Target, Polycomb protein SCMH1 (possibly a single domain of it): MKVEAHDPRNVTSVCIATVIGISGARLRLRLDGSDDKNDFWRLVDASDIQQIGTCEKKGDMLQPPLGFRMNASSWPMFLLRTLNGAEMAPASYFKKEPQKPSQNFFKPGLKLEAVDKKNPFLICPATVGEVKGDEIFITFDGWRGAFDYWCRYDSRDIFPVGWCSITGDSLQPPGNYGK

Starting design, a 76-residue minibinder: MKYNFKNYTAEEAIKMLKKEGIDGLIEFIKEIAAASGPLKRRFYRALAQNLEKKKKNGEKYNAEEVVKMAFEVLEQ

Modelled complex:
């Protein structure tokens, strides 16, 4: 099933992506014409994914991914072959991105669920350690800071407690390669 | 339109577009894109973009190869 996605390594480019897997409210995506070492995960309501045809309606064009495995002259024919007869994600598959909170309401000690940035397919139990302006420090108890990171309070990688239960994703410890 | 691609065989288009240079070739491809459905239009627009990049960079191009590919896609 095909979608349009912004290239995470070249965010101004819109590329063809294939949905490789689904986990809870997230899609595992692979850019067509790229390798399998650069898969990424996006919420179904992420603003950087869209239906095939969306960039054309905006007056833009699909681009080869960064690290396209063929020469640039092959891109037009690759684009044709890739989309010819392809299963396209329907418009109902894409959700509107929620509005951002107007201010940072996080406080140290609040519990949440957060993406392990070293293993981004994992959503883990986490605690807010510090709050600094619009940034919060995400800590993963019992891991001696190995997976901790700063993010903005409106990050799309943090979720309320109970998120995995509601979405059907699996709450995991950080660093767990859940094959 | 400056070019009506429907009035040319591939061979006739190659002969004409070798004389017209890269600008004529780009315009010819854009005219095909404008008359094409969404799948083929994406192909022709991407082909024109590659030619525009070659023009901007002063790179060599092969009018015959481009026109042959364009007509092969028309036949699909």
């Amino acid at each position: 099933m095909k979608v349009e996605a912004h290239d995470p390594r070249n965010v101004t480019s819109v590329c063809i992506a294939t949905v490789i897997g689904i986990s809870g409210a997230r899609l595992r995506l692979r850019l067509d014409g790229s390798d399998d070492k650069n898969d990424f995960w996006r919420l179904v309501d992420a603003s950087d994914i869209q239906q095939i045809g969306t960039c054309e309606k905006k007056g833009d064009m699909l681009q080869p991914p960064l690290g396209f495995r063929m020469n640039a002259s092959s891109w037009p024919m690759f684009l044709l072959r890739t989309l010819n007869g392809a299963e396209m994600a329907p418009a109902s598959y894409f959700k509107k991105e929620p509005q951002k909170p107007s201010q940072n309401f996080f406080k140290p000690g609040l519990k949440l669920e957060a993406v392990d940035k070293k293993n981004p397919f994992l959503i883990c139990p986490a605690t807010v350690g510090e709050v600094k302006g619009d940034e919060i420090f995400i800590t993963f108890d019992g891991w001696r800071g190995a997976f901790d990171y700063w993010c903005r309070y409106d990050s799309r990688d943090i979720f309320p407690v109970g998120w995995c239960s509601i979405t059907g994703d699996s709450l995991q410890p950080p660093g767990n390669y859940g094959k | 339109m400056k070019y009506n691609f429907k009035n040319y065989t591939a061979e006739e288009a190659i002969k004409m577009l070798k004389k017209e240079g890269i600008d004529g070739l780009i315009e010819f491809i854009k005219e095909i894109a404008a008359a094409s459905g969404p799948l083929k239009r994406r192909f022709y627009r991407a082909l024109a973009q590659n030619l525009e990049k070659k023009k901007k960079n002063g790179e060599k191009y092969n009018a015959e190869e481009v026109v042959k590919m364009a007509f092969e896609v028309l036949e699909q």

The site on SCMH1 had a largely hydrophobic side and a more polar one. On the first, helical residues Ala72, Ser73, Trp75, Pro76, Met77, Leu79, Leu80 and Leu83 were followed by loop residues Asn84 and Met88. On the second, helical Glu56 preceded a loop carrying Gly59, Asp60, Met61, Leu62 and Gln63. All structures here, and every verdict on whether a change strengthened, weakened or maintained binding, came from computation rather than measurement.

The starting binder engaged the site mainly through helix 3. Its Leu39 lay against target Leu80, Leu83 and Asn84, its Phe43 against Pro76, Met77 and Leu80, and its Ala46 and Leu47 against Pro76. Binder Arg41 and Arg42 formed salt bridges with target Glu56, while binder Arg45 and Gln49 rested on Met61. Hydrogen bonds joined binder Gln49 to target Gln63 and binder Asn50 to the backbone of target Ala72. From helix 4, Met69 and Val73 met target Met77 and Leu80, respectively.

Each step made one or more swaps in the parent, the best design up to that point, and was judged against it.

## Step 1: position 34

With proline in place of Ala34 in binder helix 2, the design ranked far worse than the parent. Ala34 had made no persistent contact with the target, yet the variant could not be placed on SCMH1 with confidence. Proline lacks the amide hydrogen that a helix uses for backbone hydrogen bonding, so it may have distorted the segment leading into helix 3. The swap was discarded.

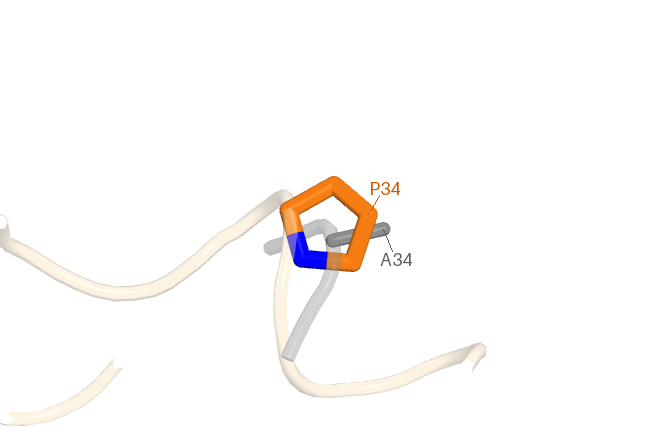
Proline in place of binder Ala34, with no target residue near enough to draw; close-ups show old side chains in gray, new ones in orange and target residues in blue. The close-ups each come from a single predicted structure, whose polar contacts are dashed; a bond that most other predictions lack is treated as absent in the text.

## Step 2: positions 43 and 47

Methionine in place of both Phe43 and Leu47, in helix 3, was computed to be strongly unfavorable. In the parent both residues covered target Pro76, and Phe43 also reached Met77 and Leu80. The variant had no reliable binding pose. Methionine is hydrophobic but slender and flexible, and it may have been a poor substitute for a broad ring and a branched side chain on this surface. Neither swap could be blamed individually, and both were dropped.

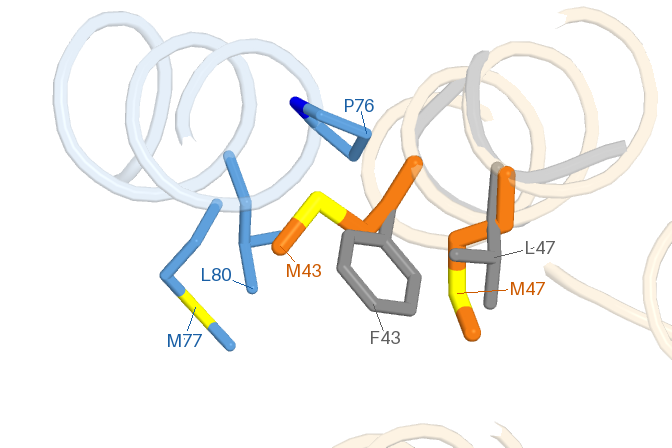
Methionines in place of binder Phe43 and Leu47, overlaid on the parent's pose beside target Pro76, Met77 and Leu80.

## Step 3: position 50

Glutamine in place of Asn50, in helix 3, scored above the parent. Like asparagine, it hydrogen-bonded to the backbone of target Ala72, but it also lay against Pro76. Elsewhere, binder Arg42 gained contact with target Leu79. The extra methylene of glutamine probably let the amide keep its partner while adding nonpolar contact, and glutamine is also generally better suited to helices. This design became the parent.

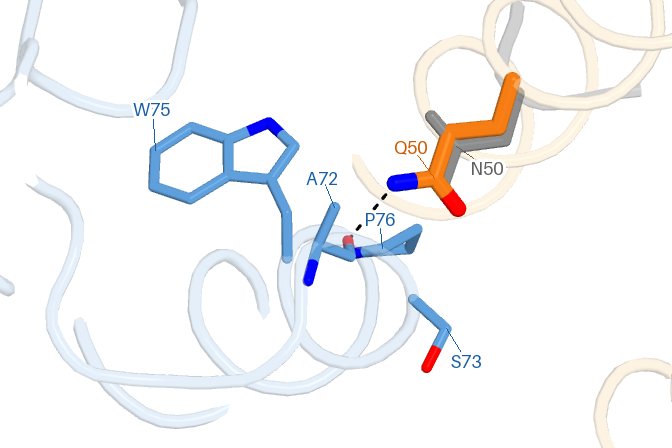
Glutamine in place of binder Asn50, with target Ala72, Ser73, Trp75 and Pro76.

## Step 4: position 34

Proline in place of Ala34 was tried again, now alongside Gln50, and predicted affinity was much lower than the parent's. This time the complex could be modelled, and neither alanine nor proline held a lasting contact with the target. Binder Arg42, however, lost its contact with target Leu79. That pointed to an indirect effect, perhaps a disturbance in helix 2 passed on to helix 3. The parent kept Ala34.

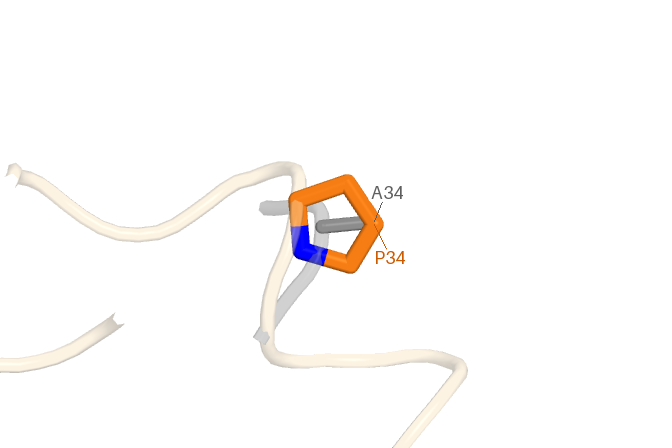
Proline in place of binder Ala34, with no target residue within drawing distance.

## Step 5: positions 42 and 50

A variant with glutamate in place of Arg42 and arginine in place of Gln50 scored far below the parent. Arg42 had paired with target Glu56 and leaned on Leu79, while Gln50 had engaged the Ala72 backbone and Pro76. No dependable pose emerged for the new side chains. Glutamate would have set a negative charge beside Glu56 and among hydrophobic residues, and arginine may have been too long to reproduce the glutamine's fit. Either could have caused the decline, and neither was retained.

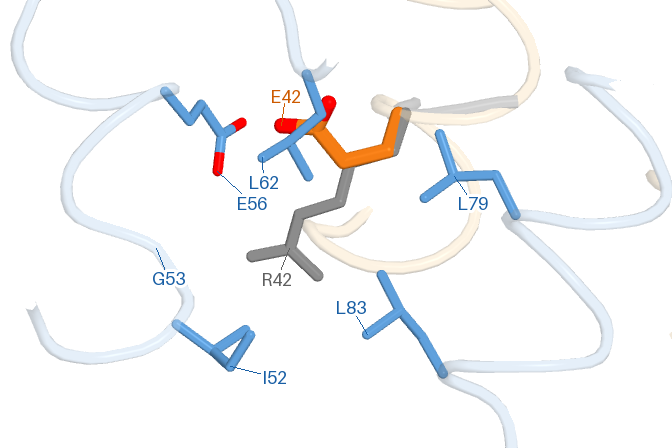
Glutamate in place of binder Arg42, with target Ile52, Gly53, Glu56, Leu62, Leu79 and Leu83.

## Step 6: positions 39 and 45

Glutamate in place of Leu39, together with proline in place of Arg45, ranked much worse. The parent's Leu39 had rested on target Leu80, Leu83 and Asn84, and its Arg45 on Met61, whereas the variant's position on the target was uncertain. Both swaps were chemically suspect, since one brought a carboxylate to a pair of leucines and the other put proline inside the main binding helix. Their effects could not be separated, and the parent was unchanged.

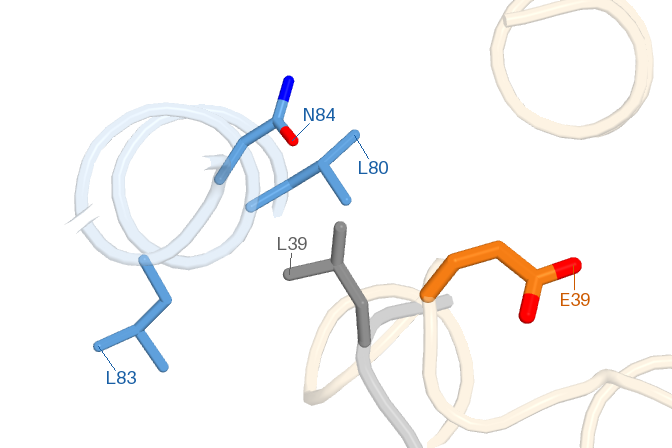
Glutamate in place of binder Leu39, overlaid on the parent's pose near target Leu80, Leu83 and Asn84.

## Step 7: position 47

Isoleucine in place of Leu47 gave a much lower predicted affinity. The new residue still touched target Pro76, as leucine had, although binder Arg42 no longer reached target Leu79. These contacts hardly accounted for so large a drop. Isoleucine branches closer to the backbone than leucine does, which may have altered how helix 3 sat against the target or the rest of the binder. Leu47 stayed.

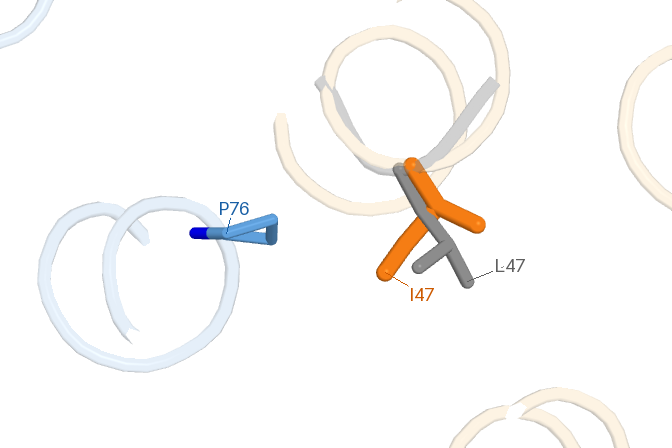
Isoleucine in place of binder Leu47, next to target Pro76.

## Step 8: position 41

Lysine in place of Arg41, in helix 3, was computed to be highly unfavorable. Arginine had formed a salt bridge with target Glu56, and the lysine variant yielded no trustworthy pose even though the positive charge was preserved. Arginine reaches farther, and its flat guanidinium group can engage both oxygens of a carboxylate, so geometry may have mattered as well as charge. The swap was rejected.

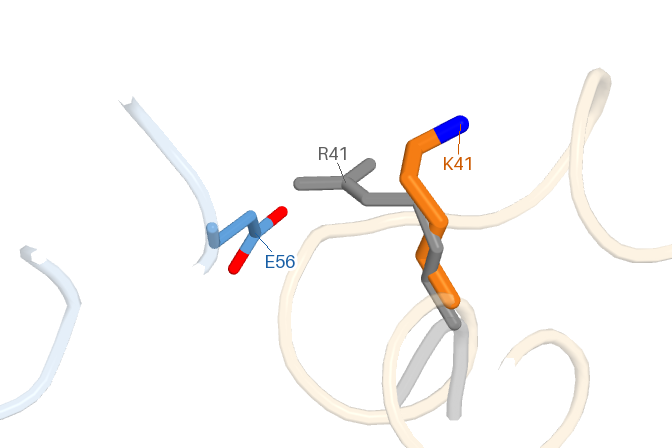
Lysine in place of binder Arg41, with target Glu56.

## Step 9: positions 39 and 42

With valine in place of Leu39 and leucine in place of Arg42, the design ranked better than the parent. The smaller Val39 kept contact with target Leu80 and Leu83 but not Asn84. Leu42 gave up the salt bridge to target Glu56 and instead nestled against Glu56, Leu62 and Leu79. Binder Arg41 and Arg45 both gained close contact with Glu56, and Arg45 added a hydrogen bond to the backbone of target Asp60.

A plausible reading was that the two target leucines suited a hydrophobic residue at position 42, while the neighboring arginines could satisfy Glu56. Because the swaps came together, neither could take the credit alone. Both were carried into the new parent.

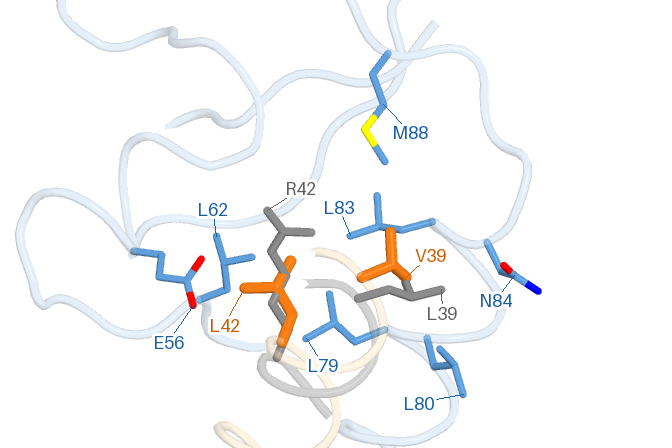
Valine in place of binder Leu39 and leucine in place of Arg42, with target Glu56, Leu62, Leu79, Leu80, Leu83, Asn84 and Met88.

## Step 10: positions 46 and 50

Glutamine in place of Ala46, combined with tyrosine in place of Gln50, scored well below the parent. Both original residues had lain against target Pro76, with Gln50 also bonded to the Ala72 backbone. The variant could not be positioned reliably. These sites are one helical turn apart, so enlarging both may have crowded Pro76, and tyrosine may also have been unable to supply the amide's hydrogen bond. The share due to each swap remained unknown, and both were set aside.

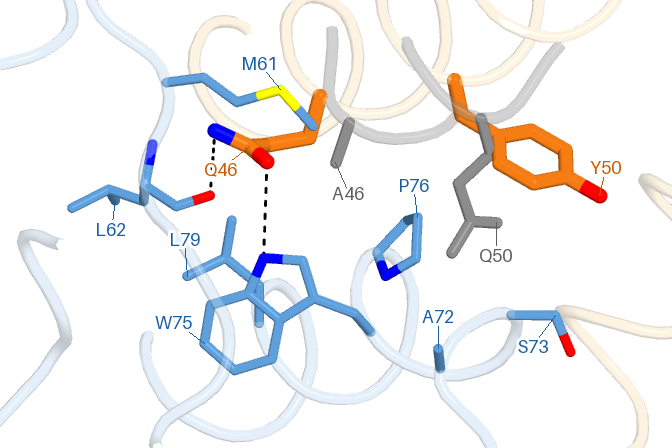
Glutamine in place of binder Ala46 and tyrosine in place of Gln50, with target Met61, Leu62, Ala72, Ser73, Trp75, Pro76 and Leu79.

## Step 11: position 1

Leucine in place of Met1 left predicted affinity about the same. This residue sat in the loop at the binder's N-terminus, and neither side chain engaged the target consistently. One hydrophobic residue for another at a chain end probably had little to disturb. The parent was kept.

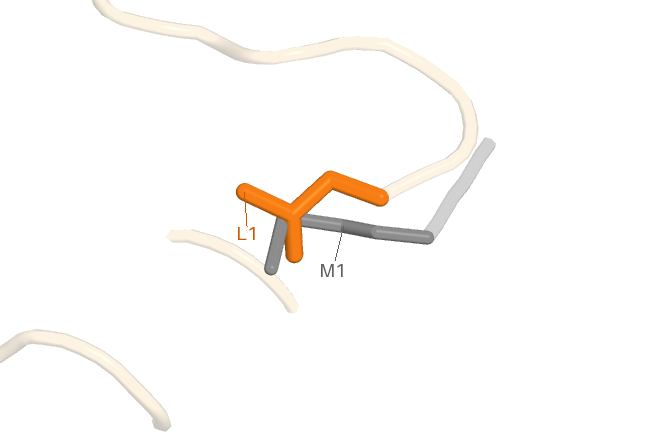
Leucine in place of binder Met1, too far from the target for any of its residues to be drawn.

## Step 12: position 40

A design with glutamate in place of Lys40 ranked roughly level with the parent. Although it belonged to helix 3, this position only grazed target Leu80, before and after the swap. The hydrogen bond from binder Arg45 to the target Asp60 backbone was lost at no evident cost. The charge reversal was probably tolerated because the side chain lay at the rim of the interface. It was not adopted.

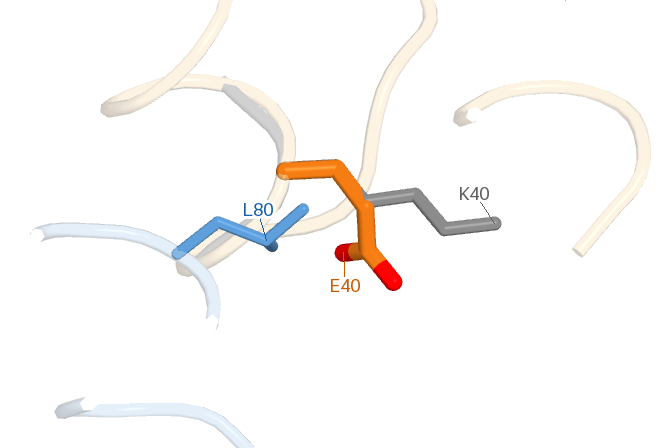
Glutamate in place of binder Lys40, near target Leu80.

## Step 13: position 29

Leucine in place of Ile29, in helix 2, was computed to be essentially neutral. Neither residue had a stable contact with the target. Binder Leu42 lost touch with target Leu62, and the Arg45 bond to the Asp60 backbone again disappeared, suggesting that these interactions were not essential. The parent retained Ile29.

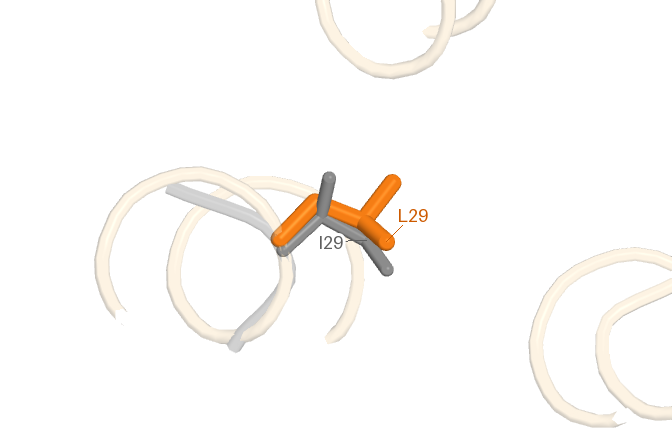
Leucine in place of binder Ile29, with no target residue close enough to show.

## Step 14: positions 29 and 69

Leucine in place of Ile29, now with glutamine in place of Met69, scored about even with the parent. Position 29 remained out of contact, and in helix 4 Gln69 lay against target Met77 as methionine had. The interactions lost in step 13 were missing here too. Since the position 29 swap had been neutral alone, glutamine at 69 also appeared to be tolerated, perhaps because its methylenes offered enough nonpolar surface. Neither swap was carried forward.

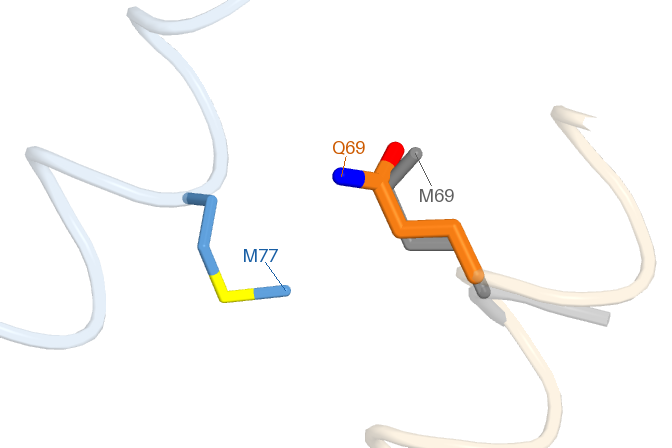
Glutamine in place of binder Met69, beside target Met77.

## Step 15: position 65

For aspartate in place of Glu65, in helix 4, predicted affinity was practically unchanged. The swap shortened the side chain while keeping its charge, and neither version made sustained contact with the target. The parent remained as it was.

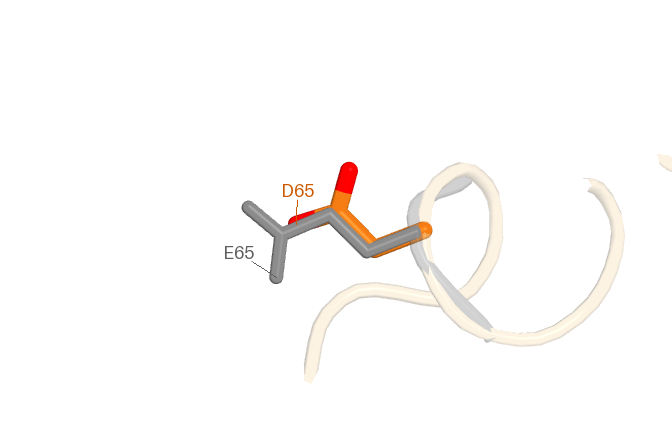
Aspartate in place of binder Glu65, with no target residue near enough to appear.

## The final design

The best design overall was the one from step 9: MKYNFKNYTAEEAIKMLKKEGIDGLIEFIKEIAAASGPVKRLFYRALAQQLEKKKKNGEKYNAEEVVKMAFEVLEQ

It differed from the start by valine in place of Leu39, leucine in place of Arg42 and glutamine in place of Asn50. It ranked far better than the starting design, and its interface was predicted with confidence. In this model both Arg41 and Arg45 formed salt bridges with target Glu56, while Gln49 still rested on Met61 but lacked its original hydrogen bond to Gln63.

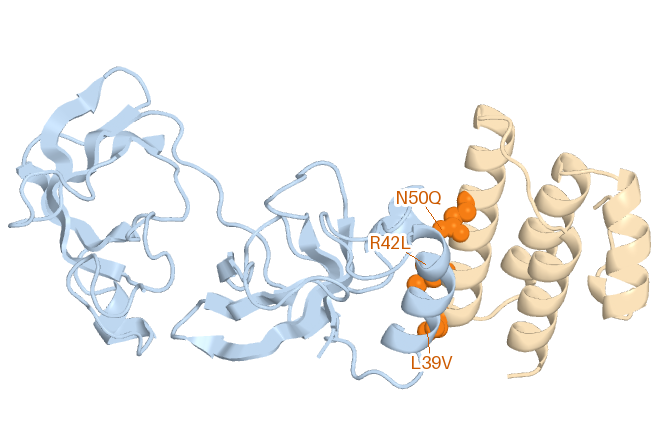
The final complex, with the target in pale blue, the binder in pale orange and the side chains that differ from the start as orange spheres.

## What the target asks of a binder

The predictions favored an intact helix 3 presenting a hydrophobic face to SCMH1. In the best design, Val39 met target Leu80 and Leu83, and Leu42 met Leu62 and Leu79, a pair of swaps supported only in combination. Phe43, the small Ala46 and Leu47 covered target Pro76, with Phe43 extending to Met77 and Leu80. Helix 4 added Met69 and Val73, and position 69 also accepted glutamine.

Polar groups bordered this face. The models preferred arginine to lysine at position 41, opposite target Glu56, with Arg45 sharing that partner. At position 50 they preferred glutamine, which reached both the Ala72 backbone and Pro76. The swaps tried at positions 1, 29, 40 and 65 made little difference.

The clearest things to avoid, each predicted to be costly alone, were proline at 34, lysine at 41 and isoleucine at 47. Also disfavored, though tested only as pairs, were methionines at 43 and 47, glutamate at 42 with arginine at 50, glutamate at 39 with proline at 45, and glutamine at 46 with tyrosine at 50. At the center of this interface, the predictions suggested that side-chain shape counted along with charge and hydrophobicity.